# Shaping a minibinder against an arsenate reductase family protein

The binder covered a patch of loops and neighboring helical turns on an arsenate reductase family protein from Bacteroidota. This surface mixed small polar side chains, an exposed leucine and several positive charges.

Target sequence: MKKVFYLSTCSTCIRIIKEVSFPSDIDWIDVKSNPIGEEDLTKLYLKTGSYEAVFSKRALKFSAIKDSLTDDKSYRAWLLKEYTFLKRPIIVYDDFISVGSDKKAVEALKIKFGSA

Starting binder, 81 residues: MRRLSREEIRELKEAIRLAKRVFRRMLRNGEMKPSEEDVREIARLGSKFNPKITEERIKEMGLEAIDEIINYLEHMLKENQ

Here is the predicted structure of the unmutated complex.
């Protein structure tokens, strides 16, 4: 798996994408136009051990559904239904995974791939 | 409460129209961040319908927030018609 899940409307995503020297064989997935499917989401789960680890609680729709988030299966169900719940960016390159946009995640990307 | 008065529906439609106008202009111009005036007006009109629609959210998330606000408010309008 060699994919970046991002949003073109997310300025933080775009900044990170420009700051890191990603390999040319990465597949770039805008999650609004290409919502994550079951196969890719399962692969993210296998690498993180948790659907909650890739779930964003920042979405406007979160408060309406937060009481339904009772287990890993409920997180998975909502991640498949609503793209705004997927954390971004997410970078997968073989065994490597990075989730989110915090300083630690960006530093890990630059260590793995180099600064652009 | 999801049920909105006739006046609230008018205000909801106004919020949607403003947010869409700003979003389309920003896309046309390649802008990721709205003007301060647009931030204030979108937050003023939208906060009545979701308290997370704030100036801070719009400033921080920019174009992404405006897109999300449009989708959220349109969903609310659909449920009230």
């Amino acid at each position: 798996m060699k994919k970046v899940f991002y949003l073109s409307t997310c300025s933080t995503c775009i900044r990170i994408i420009k700051e890191v020297s990603f390999p040319s064989d990465i597949d770039w997935i805008d999650v609004k136009s290409n919502p994550i499917g079951e196969e890719d989401l399962t692969k993210l789960y296998l690498k993180t051990g948790s659907y909650e680890a890739v779930f964003s609680k920042r979405a406007l729709k979160f408060s309406a559904i937060k009481d339904s988030l009772t287990d890993d299966k409920s997180y998975r169900a909502w991640l498949l239904k609503e793209y705004t719940f997927l954390k971004r960016p997410i970078i997968v390159y073989d065994d490597f995974i990075s989730v989110g946009s915090d300083k630690k995640a960006v530093e890990a990307l630059k260590i793995k791939f180099g600064s652009a | 409460m999801r049920r909105l008065s006739r006046e609230e529906i008018r205000e909801l439609k106004e919020a949607i129209r403003l947010a869409k106008r700003v979003f389309r202009r920003m896309l046309r111009n390649g802008e990721m961040k709205p003007s301060e005036e647009d931030v204030r007006e979108i937050a003023r009109l939208g906060s009545k319908f979701n308290p997370k629609i704030t100036e801070e959210r719009i400033k921080e998330m920019g174009l992404e927030a405006i897109d999300e606000i449009i989708n959220y408010l349109e969903h609310m309008l659909k449920e009230n018609q």

At the outset, the binder's Met32 and Leu63 lay against the target stretch from Leu7 to Ser11, while its Ile53, Arg57 and Tyr72 gathered around the target's Leu60. Binder acids Glu60, Glu64 and Asp67 paired with the target's Arg58, Arg88 and Lys32, respectively.

None of these binders was made or assayed, so every structure and binding effect here is a computed prediction. Each variant was built from and compared with the baseline, the best design up to that point. All mutations were in the binder.

## The target's Thr9 and Leu60 loops

Grafting methionine 32 to phenylalanine and asparagine 71 to serine onto the starting design improved its predicted grip. Met32 had touched the target's Thr9 and Ser11; the phenyl ring also reached Cys10 and Ile14, plausibly burying more nonpolar surface. Position 71 kept a faint contact with target Lys32 and lost one with Tyr83. The ring seemed the likelier contributor, though it was not tested alone. Both mutations entered the baseline.

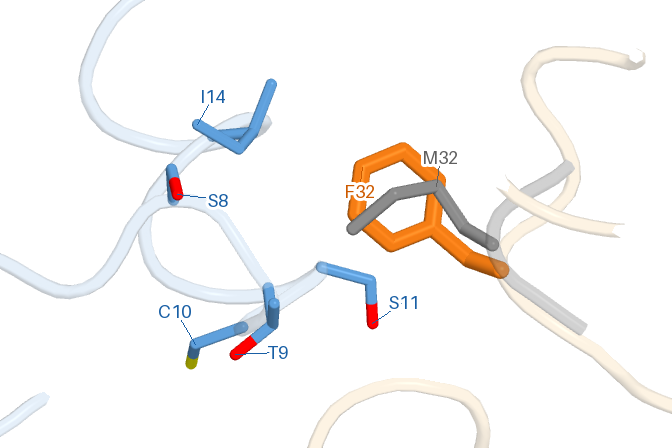
Methionine 32 to phenylalanine beside target Thr9, Cys10, Ser11 and Ile14, with the old side chain gray, the new one orange and target residues blue. Dashes in these pictures mark polar contacts in a single prediction; a bond that most other predictions lack is treated as absent in the text.

Arginine 57 to glutamine with isoleucine 69 to methionine was a large predicted loss for binding. Arg57 had hydrogen-bonded to the backbone of target Arg58 and leaned against Leu60, which Ile69 grazed. The variant could not be placed reliably on the target; perhaps the shorter glutamine failed to reach that backbone.

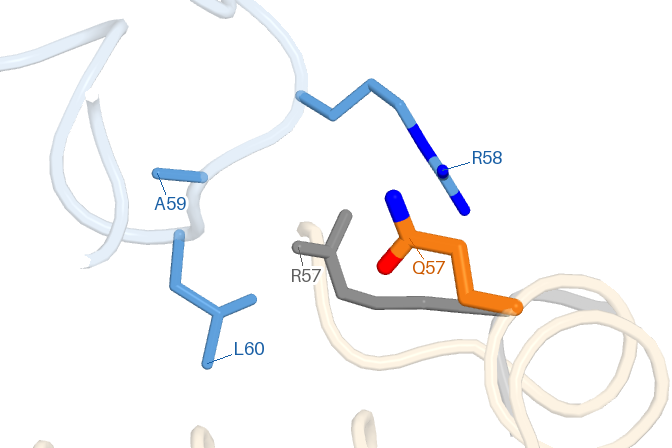
Arginine 57 to glutamine, overlaid on the baseline's pose near target Arg58, Ala59 and Leu60.

Modeling suggested that, upon changing asparagine 50 to histidine, glutamate 68 to aspartate and histidine 75 to serine, the binder gained affinity. His50 kept the hydrogen bond to the target's Leu60 backbone, added packing against that residue and bonded to Ser63. Asp68 preserved its predecessor's Leu60 contacts and also met Ala59. Ser75 brushed target Lys61, and binder Ser71 now hydrogen-bonded to it, although binder Glu64 lost its packing against Thr9. A closer fit around the target's Leu60 loop probably outweighed that loss. All three mutations were carried forward.

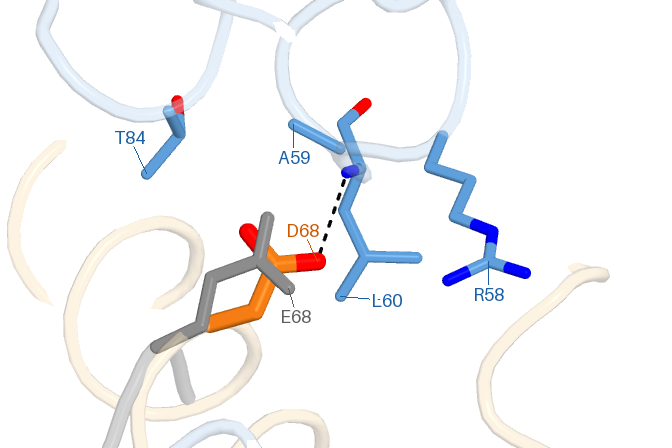
Glutamate 68 to aspartate beside target Arg58, Ala59 and Leu60.

## The binder's first helix and flanking loops

For serine 5 to asparagine, leucine 18 to valine and asparagine 29 to lysine, the predicted result was a neutral change. None of these positions contacted the target steadily before or after, which probably explained the indifference. The baseline stayed as it was.

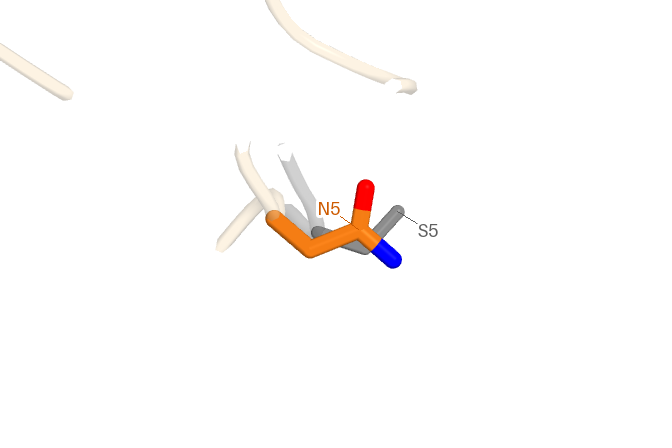
Serine 5 to asparagine, with no target residue near enough to be drawn.

Introducing phenylalanine 32 to histidine and aspartate 67 to tryptophan greatly loosened the modeled grip, leaving no dependable bound arrangement. Histidine put a more polar ring where phenylalanine had reached target Ile14, and tryptophan removed the charge that paired with target Lys32. Either could have been responsible.

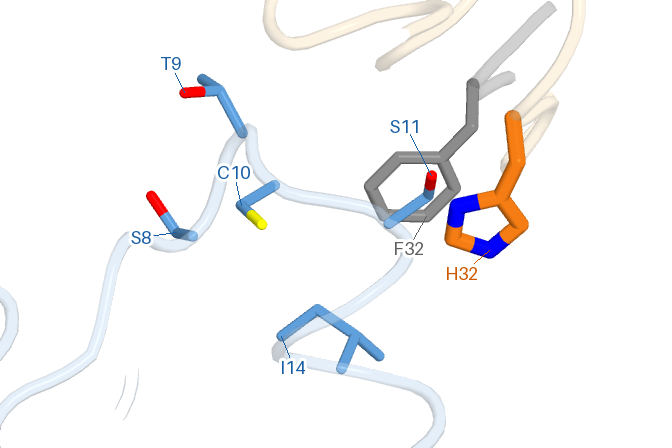
Phenylalanine 32 to histidine near target Thr9, Cys10, Ser11 and Ile14.

## The binder's fourth helix

Combining histidine 50 to tyrosine, leucine 63 to methionine, glutamate 64 to leucine and tyrosine 72 to histidine was a severe loss for computed binding. No trustworthy complex emerged. All four positions had touched the target, but Glu64 was a natural suspect: leucine could not replace its salt bridge to target Arg88.

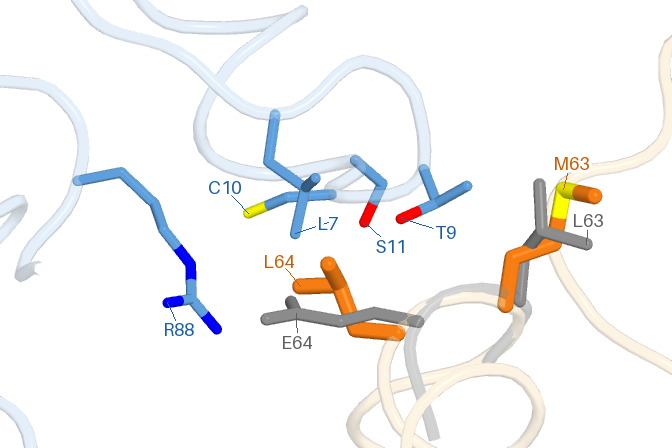
Glutamate 64 to leucine and leucine 63 to methionine, overlaid on the baseline's pose near target Leu7, Thr9, Cys10 and Arg88.

With arginine 2 to methionine, glutamate 31 to leucine, tyrosine 72 to tryptophan and leucine 73 to methionine, the binder was predicted to gain affinity. Only position 72 contacted the target steadily. Tyrosine had covered the target's Leu60 and Lys61, and the larger indole ring extended to Ala64, suggesting a benefit from broader nonpolar coverage. All four mutations joined the baseline.

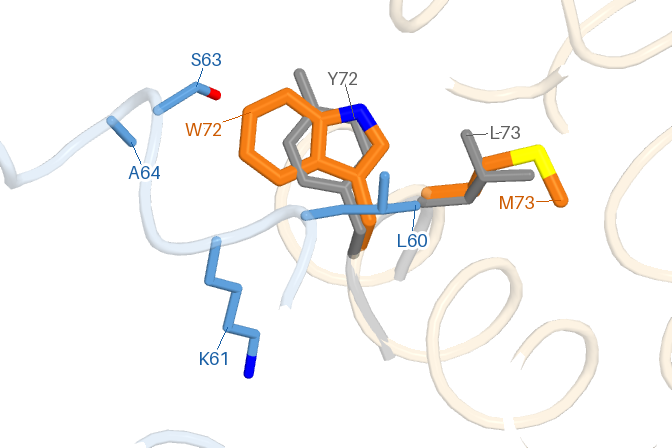
Tyrosine 72 to tryptophan and leucine 73 to methionine, with target Leu60, Lys61, Ser63 and Ala64.

Reverting leucine 31 to glutamate and tryptophan 72 to tyrosine amounted to a predicted setback. Position 31 remained out of contact, whereas tyrosine gave up the target's Ala64. This supported a role for tryptophan without excluding an indirect effect of Leu31.

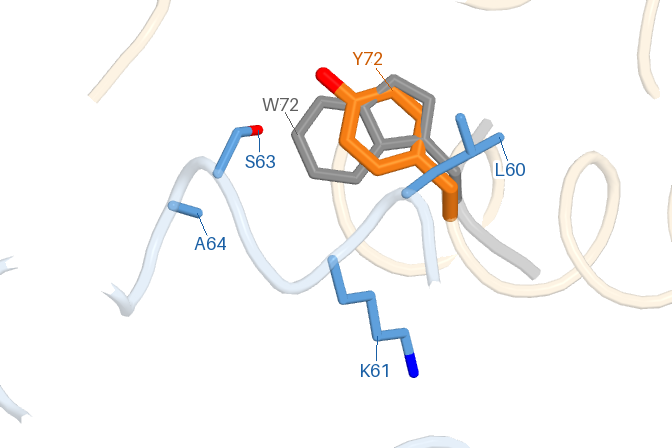
Tryptophan 72 to tyrosine beside target Leu60, Lys61 and Ala64.

## Binder position 32 and the contacts around target Leu60

Adding phenylalanine 32 to valine, lysine 52 to phenylalanine and isoleucine 53 to valine to the baseline sharply loosened its expected grip. The binder's placement became uncertain. Both valines shortened side chains that had rested on the target, one near Ile14 and one on Leu60, possibly leaving gaps. Lys52 had only skimmed Leu60.

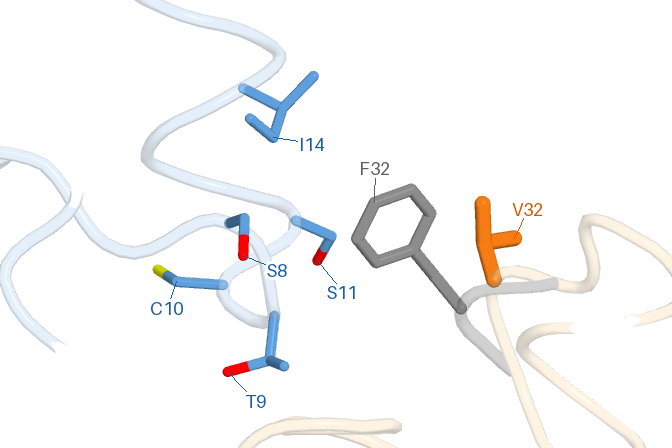
Phenylalanine 32 to valine, overlaid on the baseline's pose near target Thr9, Cys10, Ser11 and Ile14.

Phenylalanine 32 to tyrosine, arginine 57 to threonine and aspartate 68 to tyrosine together were a major predicted loss, with no credible docking. Threonine was probably too short for arginine's bond to the target's Arg58 backbone, and a bulky ring at 68 may have crowded target Ala59 and Leu60.

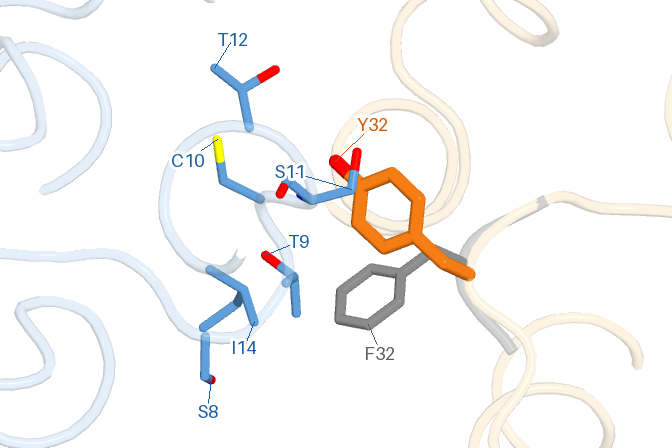
Phenylalanine 32 to tyrosine, overlaid on the baseline's pose near target Ser8 through Thr12 and Ile14.

Modeling suggested that, after phenylalanine 32 to tyrosine, isoleucine 53 to phenylalanine and aspartate 67 to glutamate, the binder lost much of its affinity. Tyr32 hydrogen-bonded to the target's Ser8 backbone and kept Thr9 and Ser11, but left Cys10 and Ile14. Phe53 still met target Leu60, and Glu67 retained the Lys32 salt bridge while adding contacts, including a hydrogen bond to Thr9. The new polar bonds apparently could not replace the lost ring packing.

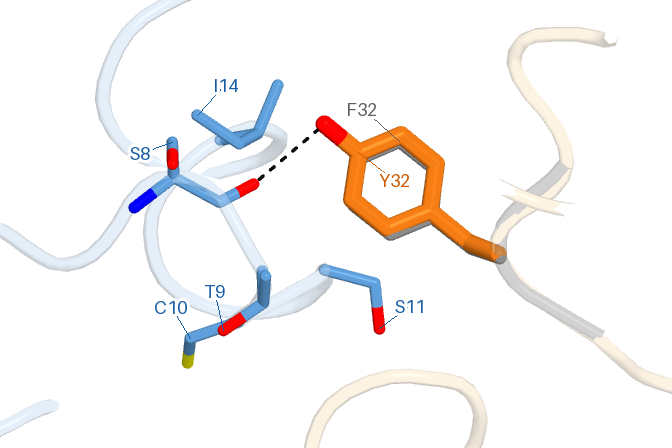
Phenylalanine 32 to tyrosine beside target Ser8, Thr9, Cys10, Ser11 and Ile14.

The computed verdict on methionine 2 to arginine, leucine 27 to lysine, lysine 59 to arginine and tryptophan 72 to tyrosine was a setback. Positions 2 and 59 stayed out of contact, and Lys27 merely grazed target Ser8. Tyrosine again lost the target's Ala64, strengthening the case for tryptophan.

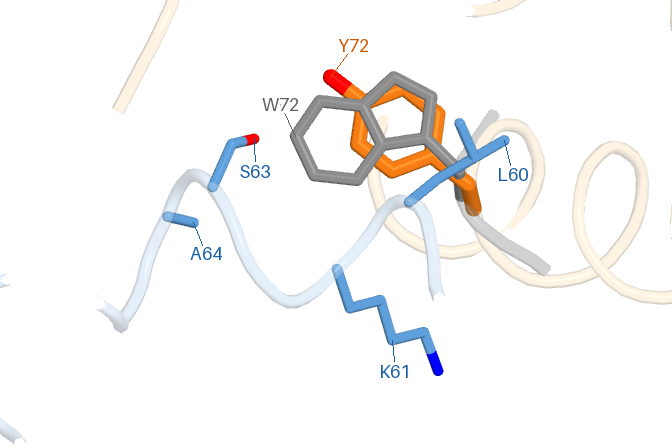
Tryptophan 72 to tyrosine near target Leu60, Lys61, Ser63 and Ala64.

Grafting on phenylalanine 32 to tryptophan, histidine 50 to phenylalanine, methionine 61 to leucine and leucine 63 to methionine greatly weakened the predicted grip. No convincing complex formed. Tryptophan may have been too large beside target Cys10, and Phe50 lacked histidine's hydrogen-bonding nitrogens. The other mutations reshaped side chains that had met target Arg58 and Thr9.

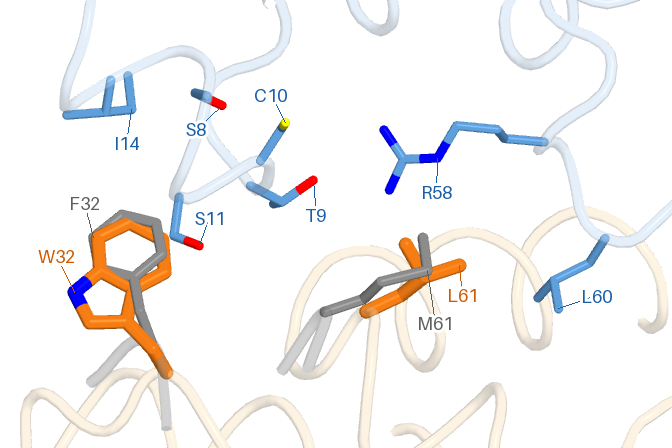
Phenylalanine 32 to tryptophan and methionine 61 to leucine, with target Thr9, Cys10, Ile14, Arg58 and Leu60.

## Around the target's Thr9, Cys10 and Arg58

Phenylalanine 23 to leucine with phenylalanine 32 to alanine was a large loss for modeled binding. Ala32 made no lasting target contact, and Leu23 only brushed the Thr9 on which Phe23 had rested. Binder Asp67 picked up packing and a hydrogen bond with Thr9, apparently too little to replace the rings.

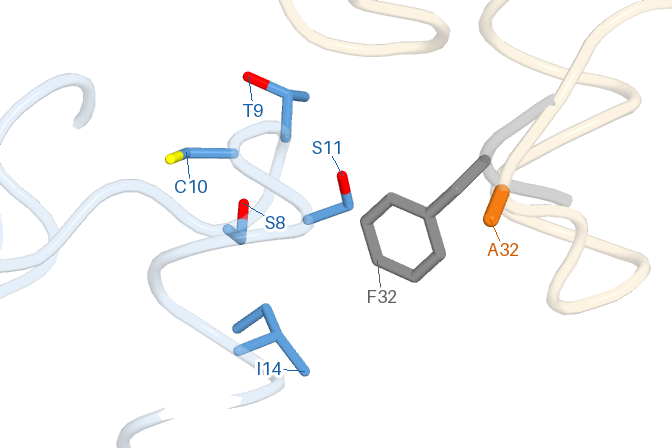
Phenylalanine 32 to alanine near target Thr9, Cys10, Ser11 and Ile14.

Upon lysine 52 to glutamate, glutamate 64 to aspartate and aspartate 68 to lysine, the binder's predicted affinity fell steeply and its position became unreliable. Glu64 had by now been bridging the target's Arg58 and Arg88, a reach aspartate might not manage. Lys68 also brought positive charge to an already basic surface.

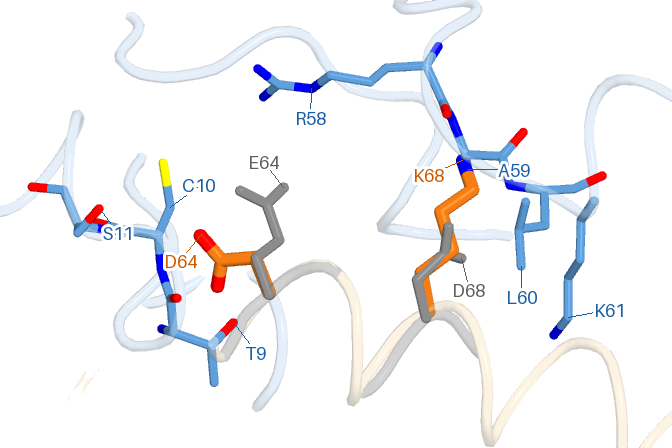
Glutamate 64 to aspartate and aspartate 68 to lysine, overlaid on the baseline's pose near target Thr9, Cys10, Arg58 and Leu60.

Phenylalanine 32 to isoleucine with isoleucine 69 to glutamine came out as a major predicted setback, without a well-defined complex. Branched isoleucine might not have reproduced the flat ring's fit, and glutamine put a polar group where Ile69 had nestled against target Leu60.

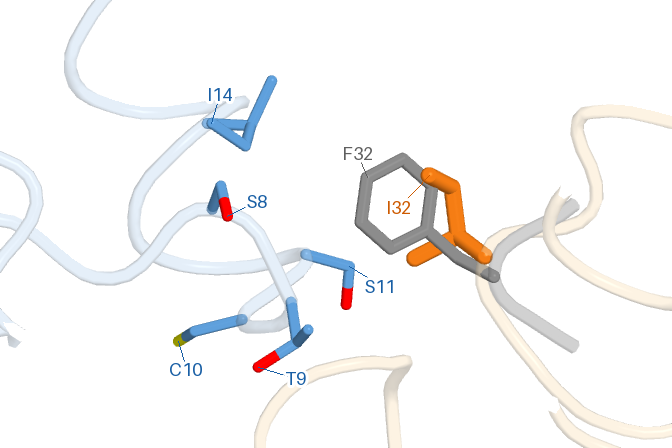
Phenylalanine 32 to isoleucine, overlaid on the baseline's pose near target Thr9, Cys10, Ser11 and Ile14.

Applying phenylalanine 32 to methionine, arginine 57 to alanine, glutamate 64 to aspartate and serine 75 to threonine greatly loosened the computed grip. Placement was again doubtful. Methionine had supported a bound pose in the starting design, and Ser75 scarcely met the target, so suspicion fell more on the shortened side chains at 57 and 64, both former partners of target Arg58.

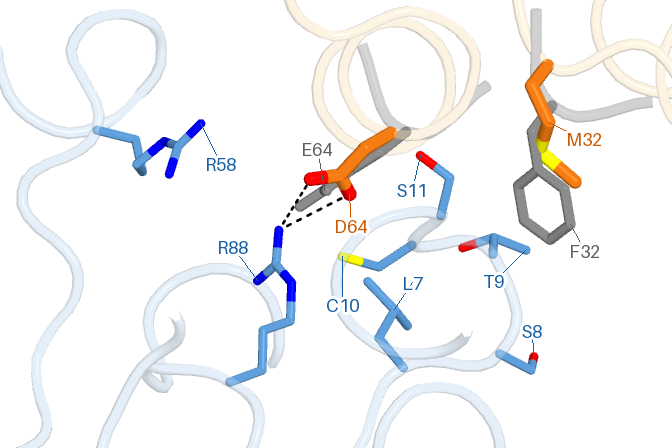
Glutamate 64 to aspartate and phenylalanine 32 to methionine, with target Leu7, Thr9, Cys10, Arg58 and Arg88.

Lysine 52 to aspartate, methionine 61 to alanine and leucine 63 to isoleucine were together a heavy predicted loss. Asp52 still skimmed target Leu60 and Ile63 still met Thr9, but Ala61 no longer reached Arg58. Binder Glu64 also lost its backbone hydrogen bond to Thr9, hinting that the fourth helix had shifted.

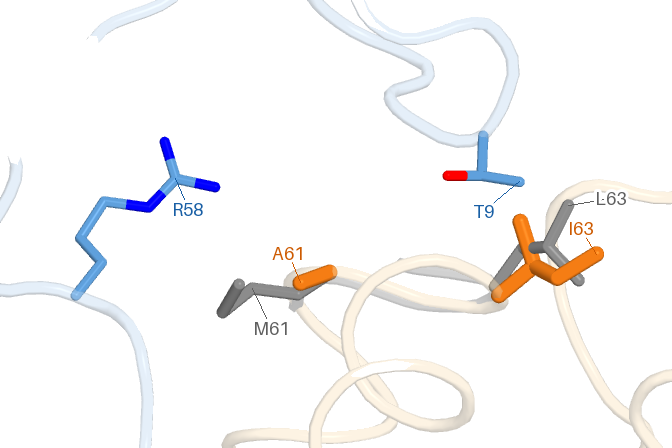
Leucine 63 to isoleucine and methionine 61 to alanine beside target Thr9 and Arg58.

Modeling suggested that, with phenylalanine 23 to methionine, phenylalanine 32 to glutamine, lysine 52 to glutamate and serine 71 to asparagine, the binder lost affinity. Gln32 retained only target Ser11, Met23 grazed Thr9 and Lys32, and Glu52 still skimmed Leu60. Asn71 bonded to target Glu82 instead of Lys61, while binder Asp67 gained a bond to Thr9. Reduced packing plausibly caused the decline, but the contacts did not explain why it was milder than for other replacements of Phe32.

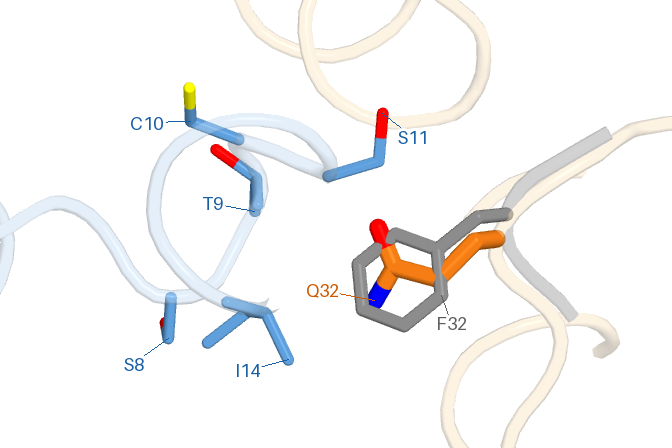
Phenylalanine 32 to glutamine near target Thr9, Cys10, Ser11 and Ile14.

## What this surface asked of a binder

The best design was the baseline established when Trp72 arrived, and it also carried Met2, Leu31, Phe32, His50, Asp68, Ser71, Met73 and Ser75. Its predicted binding was far better than the starting design's, with a confidently modeled interface.

Its sequence: MMRLSREEIRELKEAIRLAKRVFRRMLRNGLFKPSEEDVREIARLGSKFHPKITEERIKEMGLEAIDDIISWMESMLKENQ

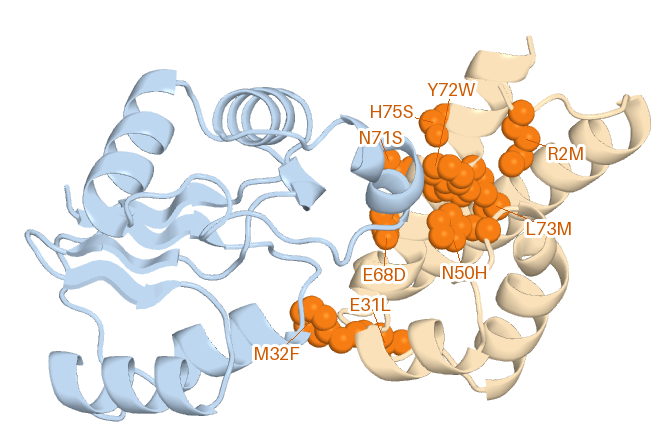
The whole final complex, with the target pale blue, the binder pale orange and side chains that differ from the start as orange spheres.

Mutations always came in groups, so individual preferences remained inferences. The predictions favored nonpolar cover at two sites. At the first, binder Phe32 spanned the target's Thr9, Cys10, Ser11 and Ile14, with Phe23 and Leu63 also meeting Thr9. At the second, binder Ile53, Ile69 and Trp72 surrounded target Leu60, with the tryptophan extending to Ala64.

They also favored polar groups of the right reach: binder Glu64 for the target's Arg58 and Arg88, Asp67 for Lys32, and Arg57 for the Arg58 backbone, with Met61 resting against that same target arginine. Binder His50, Asp68 and Ser71 supplied hydrogen bonds along the target's Leu60 to Ser63 stretch.

The predictions argued against replacing Phe32, even with another aromatic, shortening the binder's side chains at 57, 61, 64 or 72, and putting bulk or positive charge at 68. Extra hydrogen bonds did not rescue variants that had surrendered nonpolar packing.